The starting design was a 70-residue minibinder of four helices, modelled against a homing endonuclease LAGLIDADG domain-containing protein.

Target sequence: MKISMDDSRFSSISGLLEFVKGSIKFEIKLEGIQDKYDLIKETIKKFKYQKLSRKDKHIVRLYLKKLTSYKKAQLNRLISKAIDKKLEHKIYERKNPHQVYTSADIKLLEQTDALHRRLNRFATKEILRREAEVFGKSKYQHIAGVSSSHIDNLRKSKIYRQF

Starting binder sequence: SREEMLRRMMRAFLYVGLIKPSIALKLKKQFLEMAEERGLDVERFREVIEEFERYGESEAGIRYLLEKYQ

Folding the sequences together gives this model.
Amino acid sequence: MKISMDDSRFSSISGLLEFVKGSIKFEIKLEGIQDKYDLIKETIKKFKYQKLSRKDKHIVRLYLKKLTSYKKAQLNRLISKAIDKKLEHKIYERKNPHQVYTSADIKLLEQTDALHRRLNRFATKEILRREAEVFGKSKYQHIAGVSSSHIDNLRKSKIYRQF
Amino acid sequence: SREEMLRRMMRAFLYVGLIKPSIALKLKKQFLEMAEERGLDVERFREVIEEFERYGESEAGIRYLLEKYQ
Repeated sequence: MKISMDDSRFSSISGLLEFVKGSIKFEIKLEGIQDKYDLIKETIKKFKYQKLSRKDKHIVRLYLKKLTSYKKAQLNRLISKAIDKKLEHKIYERKNPHQVYTSADIKLLEQTDALHRRLNRFATKEILRREAEVFGKSKYQHIAGVSSSHIDNLRKSKIYRQF
Repeated sequence: SREEMLRRMMRAFLYVGLIKPSIALKLKKQFLEMAEERGLDVERFREVIEEFERYGESEAGIRYLLEKYQ
């Protein structure tokens, strides 16, 4: 048994267990199948699940079960698929993957960044999505579909920097 | 203690972010509601979330926050 380890890796597993214990009477759950699959895939990858001790694998499974609400058998099947890189949830999503954003769209991004002091691209994507989908602001409808990586590109554009 | 529980929940939020930042952000409201229900310092939790929204796009940033909120 290793007792001397990378502190951050060790703390990460204990942090998962602490979250599970601290949330036992409270419901936190992902609502989308894609988000559940993404959580499983990223967790397996980041913790190198296959190399974990039996005890640590169990902690990871408790964490995933808590957030995904999958039962033990289903979760184990999904974990196996994630290890084999076969865990996919295919939804038709169309689509503007080659979307050309107008100067008005880029201005809305810049205004959002100015208001929030330029949050990271993931937080900014969520804010833009909520402006259109939760708050019903129609002028955000186009920019609300932007990917987080595309936000990085738009922030570097000449049009963005004019503002 | 409430302080220890708050610390563990803040770190748990950051660990979700370390796995995938967009998932942590989708859970933001639920984390805040959980802290409020337990009578924890919600404003301090908001502070951690704000730092995550600013610095948490990289593993290095998230690990810095985990170290800060030991």

The binder's first helix lay against target G15, F19, F47 and Y63. Its second helix met target F26, I28, L30 and F122 and formed a salt bridge with target D35, while the third hydrogen-bonded to target N120. All structures and changes in binding came from computation, not from experiment. Each new design was made from, and compared with, the best one so far, called the working design.

## Design 1: I23V

I23, in the binder's second helix, rested against target L30 and L39. Shortening it to valine was predicted to boost binding, and the mutation was kept. V23 only grazed those leucines, but the binder shifted, bringing its A12 against target G22 and its I19 backbone into a hydrogen bond with target K46. The smaller side chain may have allowed a better overall fit, although a salt bridge from binder E59 to target K46 was lost.

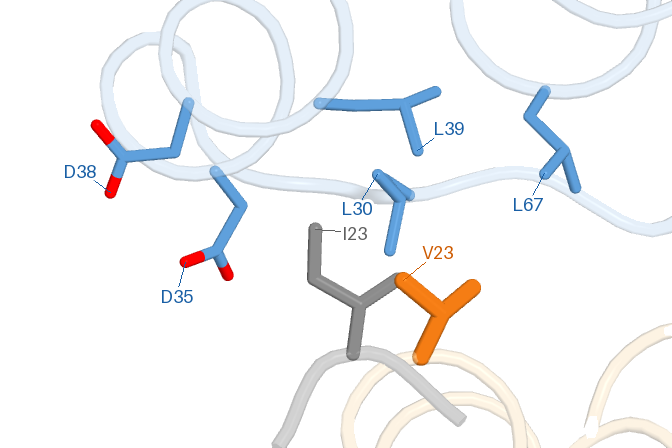
I23V near target L30, L39 and L67, with the old side chain gray, the new one orange and target residues blue. These views use one predicted model apiece and draw its polar contacts as dashes; some don't hold up in repeat predictions, and the text doesn't count them.

## Design 2: P21L

Binder P21, which touched target F122 from the start of the second helix, became leucine. This was predicted to diminish binding greatly. L21 found no lasting partner, and the binder moved, parting its A12 from target G22. The larger side chain probably did not fit the existing arrangement.

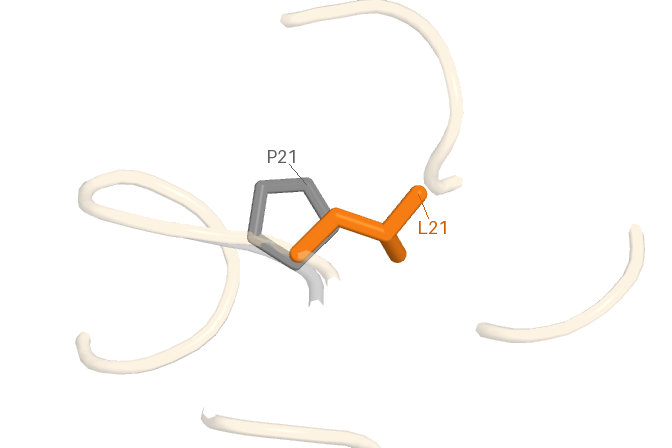
P21L, with the old binder laid onto the new pose and no target residue near enough to draw.

## Design 3: V16L and K20R

In the binder's first helix, V16 contacted target F19, and in the following loop K20 lay against target E42. Changing them to leucine and arginine was predicted to boost binding, so both mutations entered the working design. L16 reached target Y63 as well as F19, and R20 formed a salt bridge with E42 despite the nearby positive charge of target K46. Wider hydrophobic contact, the charge pair or both could explain the gain.

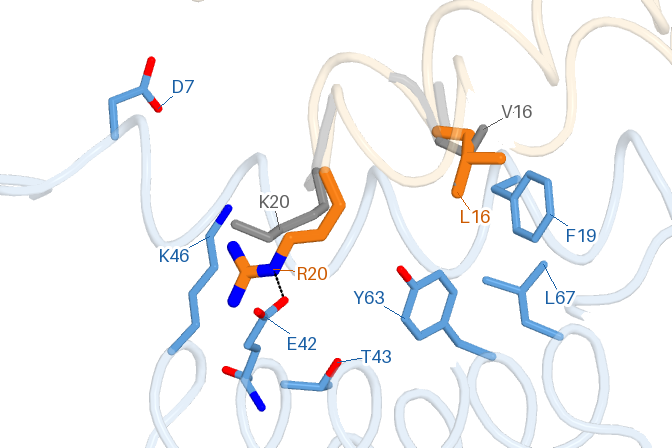
V16L and K20R with target F19, E42, K46 and Y63.

## Design 4: A12K

Lysine replaced A12, which sat against target G22 in the binder's first helix. The mutation was predicted to diminish binding sharply. K12 hydrogen-bonded to the backbone of target F19 and K21, but binder M5 lost target F26 and binder Y15 lost target F19. A glycine lets a neighboring helix come very close, and the long lysine likely disturbed that fit.

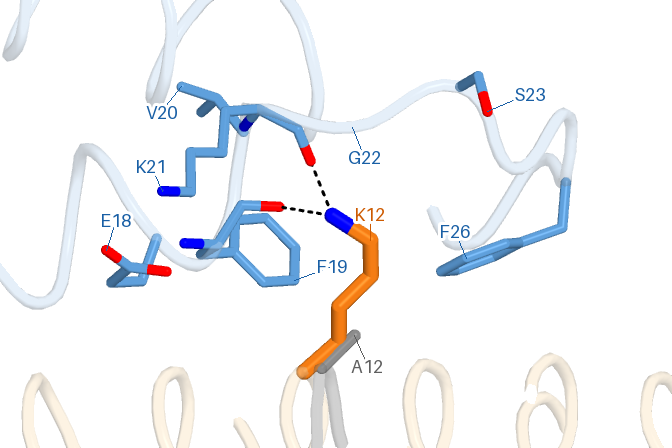
A12K beside target F19, K21 and G22.

## Design 5: L27D and R63F

Binder L27, in the second helix, leaned on target L30, while R63, in the fourth, brushed target S11. Together, aspartate at 27 and phenylalanine at 63 were predicted to diminish binding severely. The binder could no longer be placed reliably, leaving no contacts to interpret. A carboxylate facing a leucine was a plausible cause, but neither mutation was tried alone.

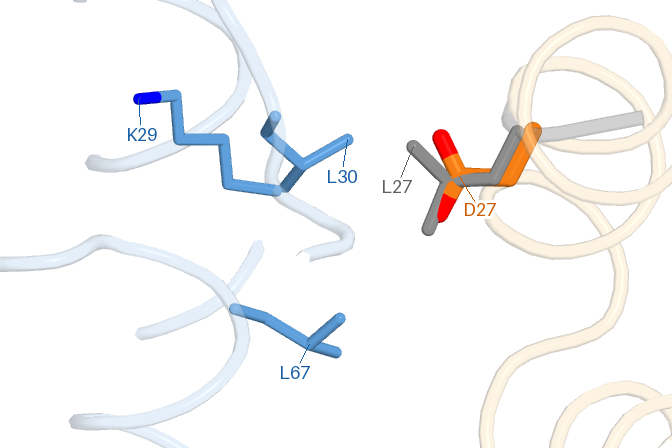
L27D laid onto the working design's pose, near target K29, L30 and L67.

## Design 6: P21S

The binder's P21, still against target F122, was changed to serine. Predicted binding stayed about the same, and proline was retained. S21 gave up F122 and only skimmed target M5. Since serine and leucine both lost that contact, leucine's bulk seemed the likelier source of its penalty.

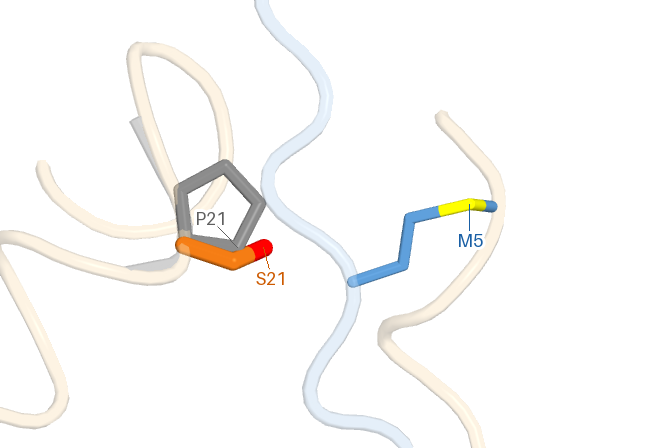
P21S near target M5, with the old binder laid onto the new pose.

## Design 7: L16D

Binder L16 lay against the rings of target F19 and Y63. Aspartate in its place was predicted to diminish binding greatly, and no dependable model of the complex emerged. Burying a short, charged side chain against these rings would probably strip away its water with little compensation.

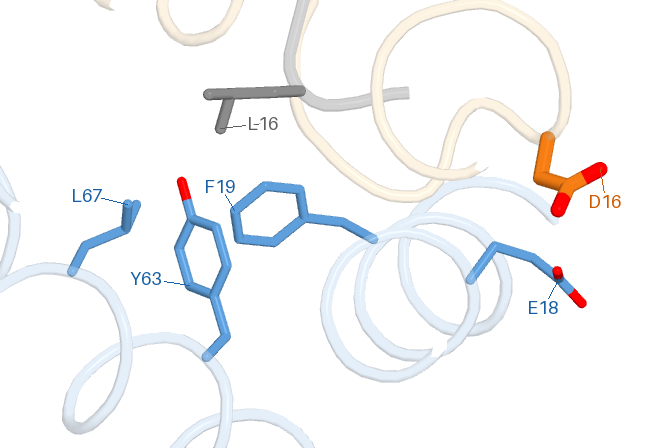
L16D laid onto the working design's pose, near target F19, Y63 and L67.

## Design 8: E59Q

E59, in the binder's fourth helix, had no persistent target contact at this stage. Its conversion to glutamine left predicted binding essentially unchanged and was not adopted. Q59 also lacked a partner, suggesting that the charge mattered little here.

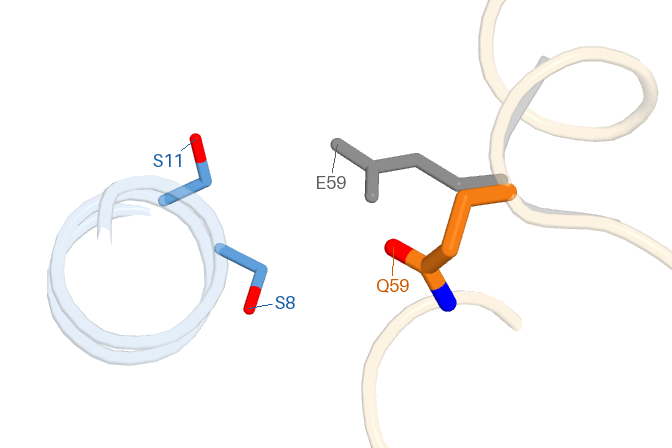
E59Q near target S8 and S11.

## Design 9: Y15H

From the binder's first helix, Y15 covered target G15, E18 and F19. Histidine here was predicted to diminish binding. H15 held on to target G15 and E18 but lost F19, so the smaller, more polar ring probably covered this surface less well.

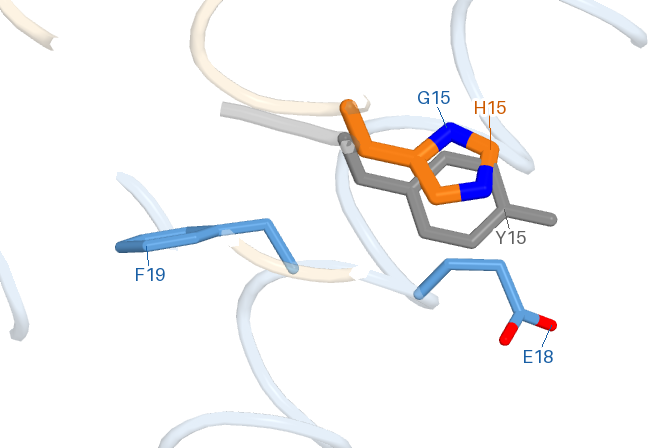
Y15H with target G15, E18 and F19.

## Design 10: L16E and R54K

Glutamate replaced binder L16, the partner of target F19 and Y63, and lysine replaced binder R54, which lightly touched target H116, R117 and N120 from the third helix. The pair was predicted to diminish binding. E16 still met both rings and added a hydrogen bond to Y63, while K54 made no stable contact. The cost of burying a charge would fit both this result and L16D, though R54K may have contributed.

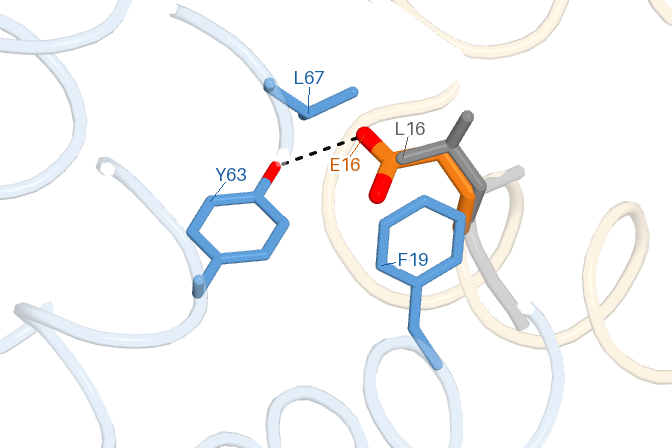
L16E with target F19, Y63 and L67.

## Design 11: G56S

G56, in the loop after the binder's third helix, made only glancing contact with target N120. Serine was predicted to leave binding much as it was, and glycine stayed. S56 did not engage the target, so its hydroxyl apparently added nothing.

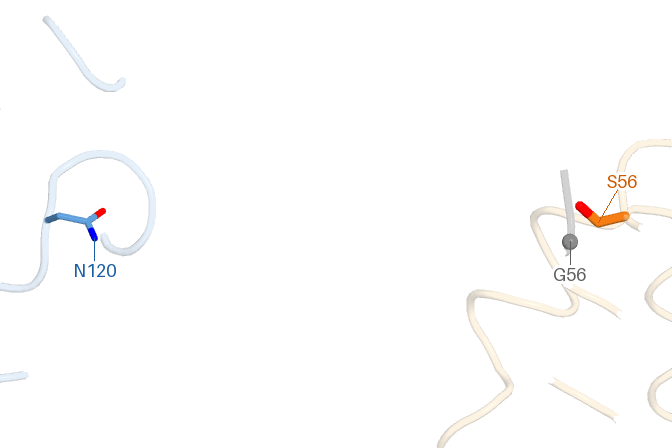
G56S near target N120.

## Design 12: G56A

The same binder glycine beside target N120 was next changed to alanine. Predicted binding held level, and the mutation was not carried forward. A56 merely brushed N120. With the serine result, this suggested a peripheral site that tolerated small side chains.

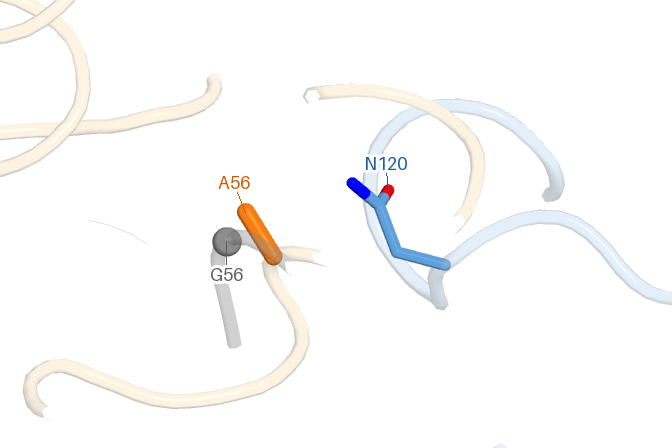
G56A near target N120.

## Design 13: M9F

M9, in the binder's first helix, touched target F26. Phenylalanine at this position was predicted to boost binding and joined the working design. F9 contacted target S23 and I28 as well as F26, and binder L40 also came against F26. The broad, rigid ring probably filled this largely hydrophobic patch better than the flexible methionine had.

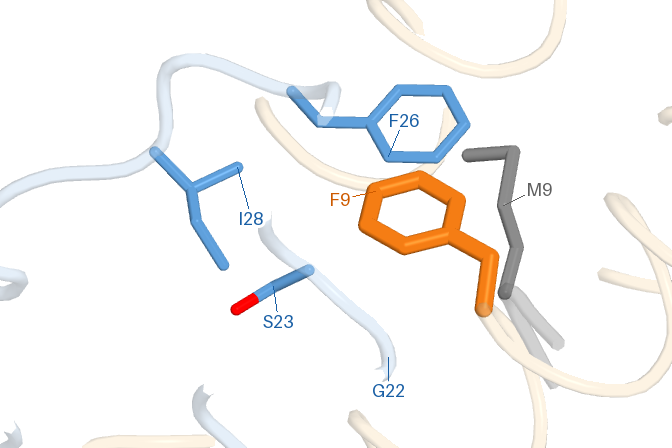
M9F with target S23, F26 and I28.

## Design 14: Y15R

Binder Y15, lying across target G15, E18 and F19, was exchanged for arginine. The exchange was predicted to diminish binding. R15 kept E18 and F19 but lost target G15, and binder F9 slipped from target S23 and I28. No salt bridge to E18 appeared. Like histidine, arginine seemed unable to match the coverage of the tyrosine ring.

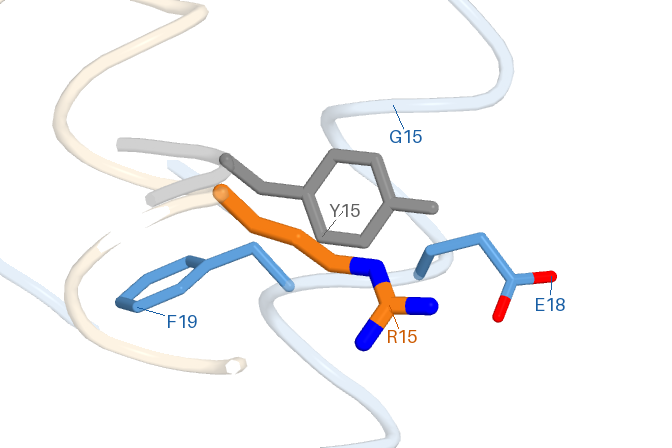
Y15R with target G15, E18 and F19.

## Design 15: F9Q

The binder's F9 spanned target S23, F26 and I28. Substituting glutamine was predicted to diminish binding steeply. Q9 reached only F26, and binder M5 and L40 both lost that residue. Methionine had also touched only F26, so glutamine's polarity, as well as its reduced contact, probably weakened the hydrophobic cluster.

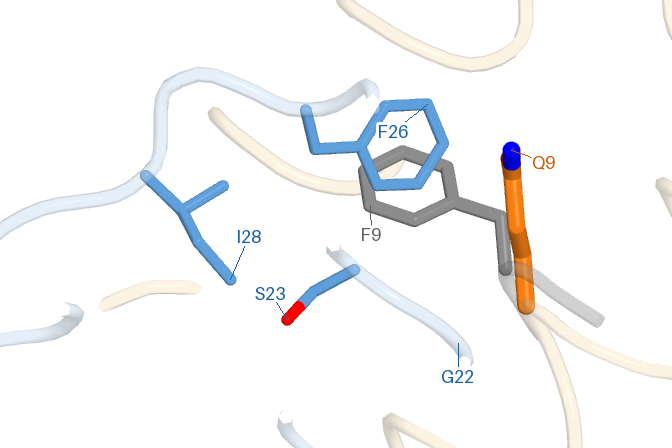
F9Q with target S23, F26 and I28.

## Design 16: R20P

Proline replaced R20, the binder loop residue paired with target E42. This mutation was predicted to diminish binding. P20 scarcely reached target E42 and Y63, and the salt bridge was gone. Losing the long, positive side chain was a likely cause, though proline may also have constrained the loop.

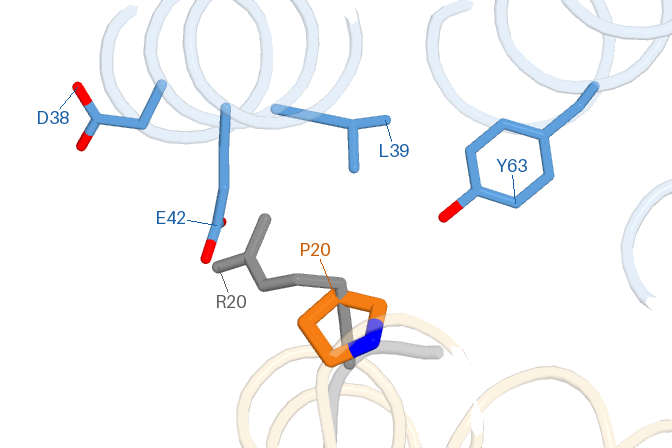
R20P near target E42 and Y63.

## Design 17: A12E

Binder A12, now nestled against target F19 and G22, became glutamate. The change was predicted to diminish binding drastically, and the binder's placement became uncertain. Long side chains of both charges had now fared badly here, which pointed to a shortage of room or a cost of burying either charge.

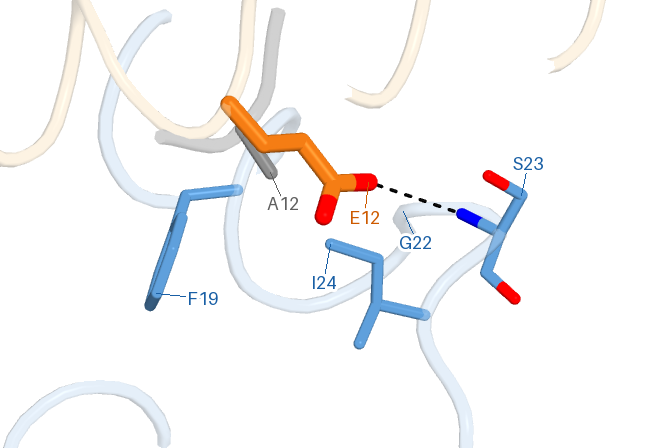
A12E laid onto the working design's pose, near target F19, G22 and S23.

## Design 18: E59G

In the working design, binder E59 now rested on target S8. Glycine made no appreciable difference to predicted binding and was not kept. G59 had only faint contact with target M5. As with E59Q, the glutamate appeared dispensable.

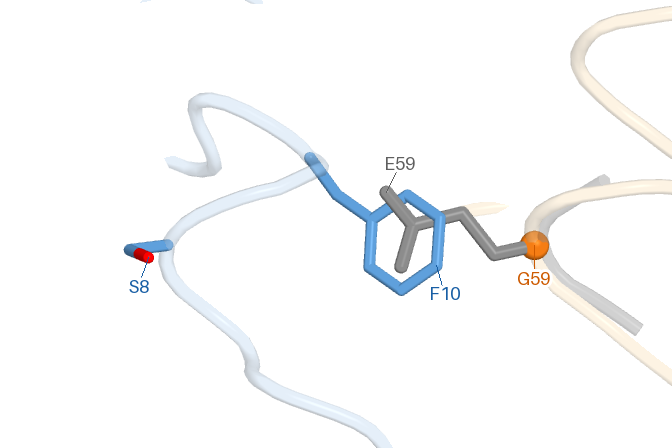
E59G near target S8 and F10.

## What the predictions favored

The best design overall was design 13, which carried M9F, V16L, K20R and I23V. It was predicted to bind far better than the starting design, and its interface was modelled with confidence.

Final binder sequence: SREEMLRRFMRAFLYLGLIRPSVALKLKKQFLEMAEERGLDVERFREVIEEFERYGESEAGIRYLLEKYQ

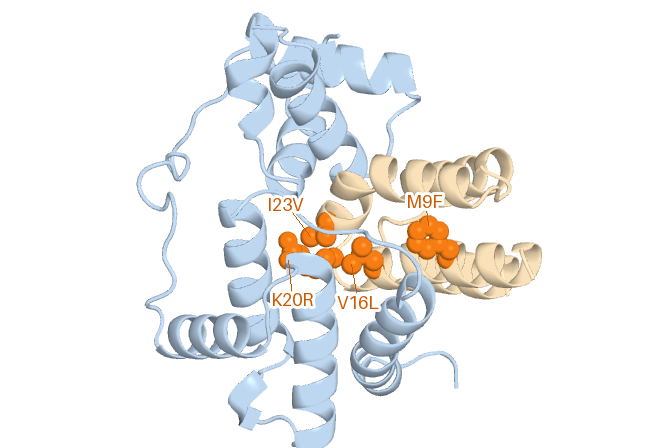
The final complex, with the target pale blue, the binder pale orange and the side chains that differ from the start as orange spheres.

The predictions favored a first helix fitted closely to the target's aromatic residues. On the binder, this meant phenylalanine at 9 against target F26 and I28, a small alanine at 12 against target G22, tyrosine at 15 across target G15, E18 and F19, and leucine at 16 against target F19 and Y63. Beyond that helix, they favored arginine at 20 opposite target E42, valine over isoleucine at 23, and a compact proline or serine at 21. Leucine at 27 probably helped too, though it was never changed alone.

The modelled interface also retained the salt bridge from binder K26 to target D35 and the backbone hydrogen bonds from binder F52 and E53 to target N120, whose importance went untested. Binder positions 56 and 59 tolerated the mutations tried but offered no gain. The changes to avoid, according to the predictions, were long charged residues at 12, acids at 16, a polar residue such as glutamine at 9, histidine or arginine at 15, proline at 20 and added bulk at 21.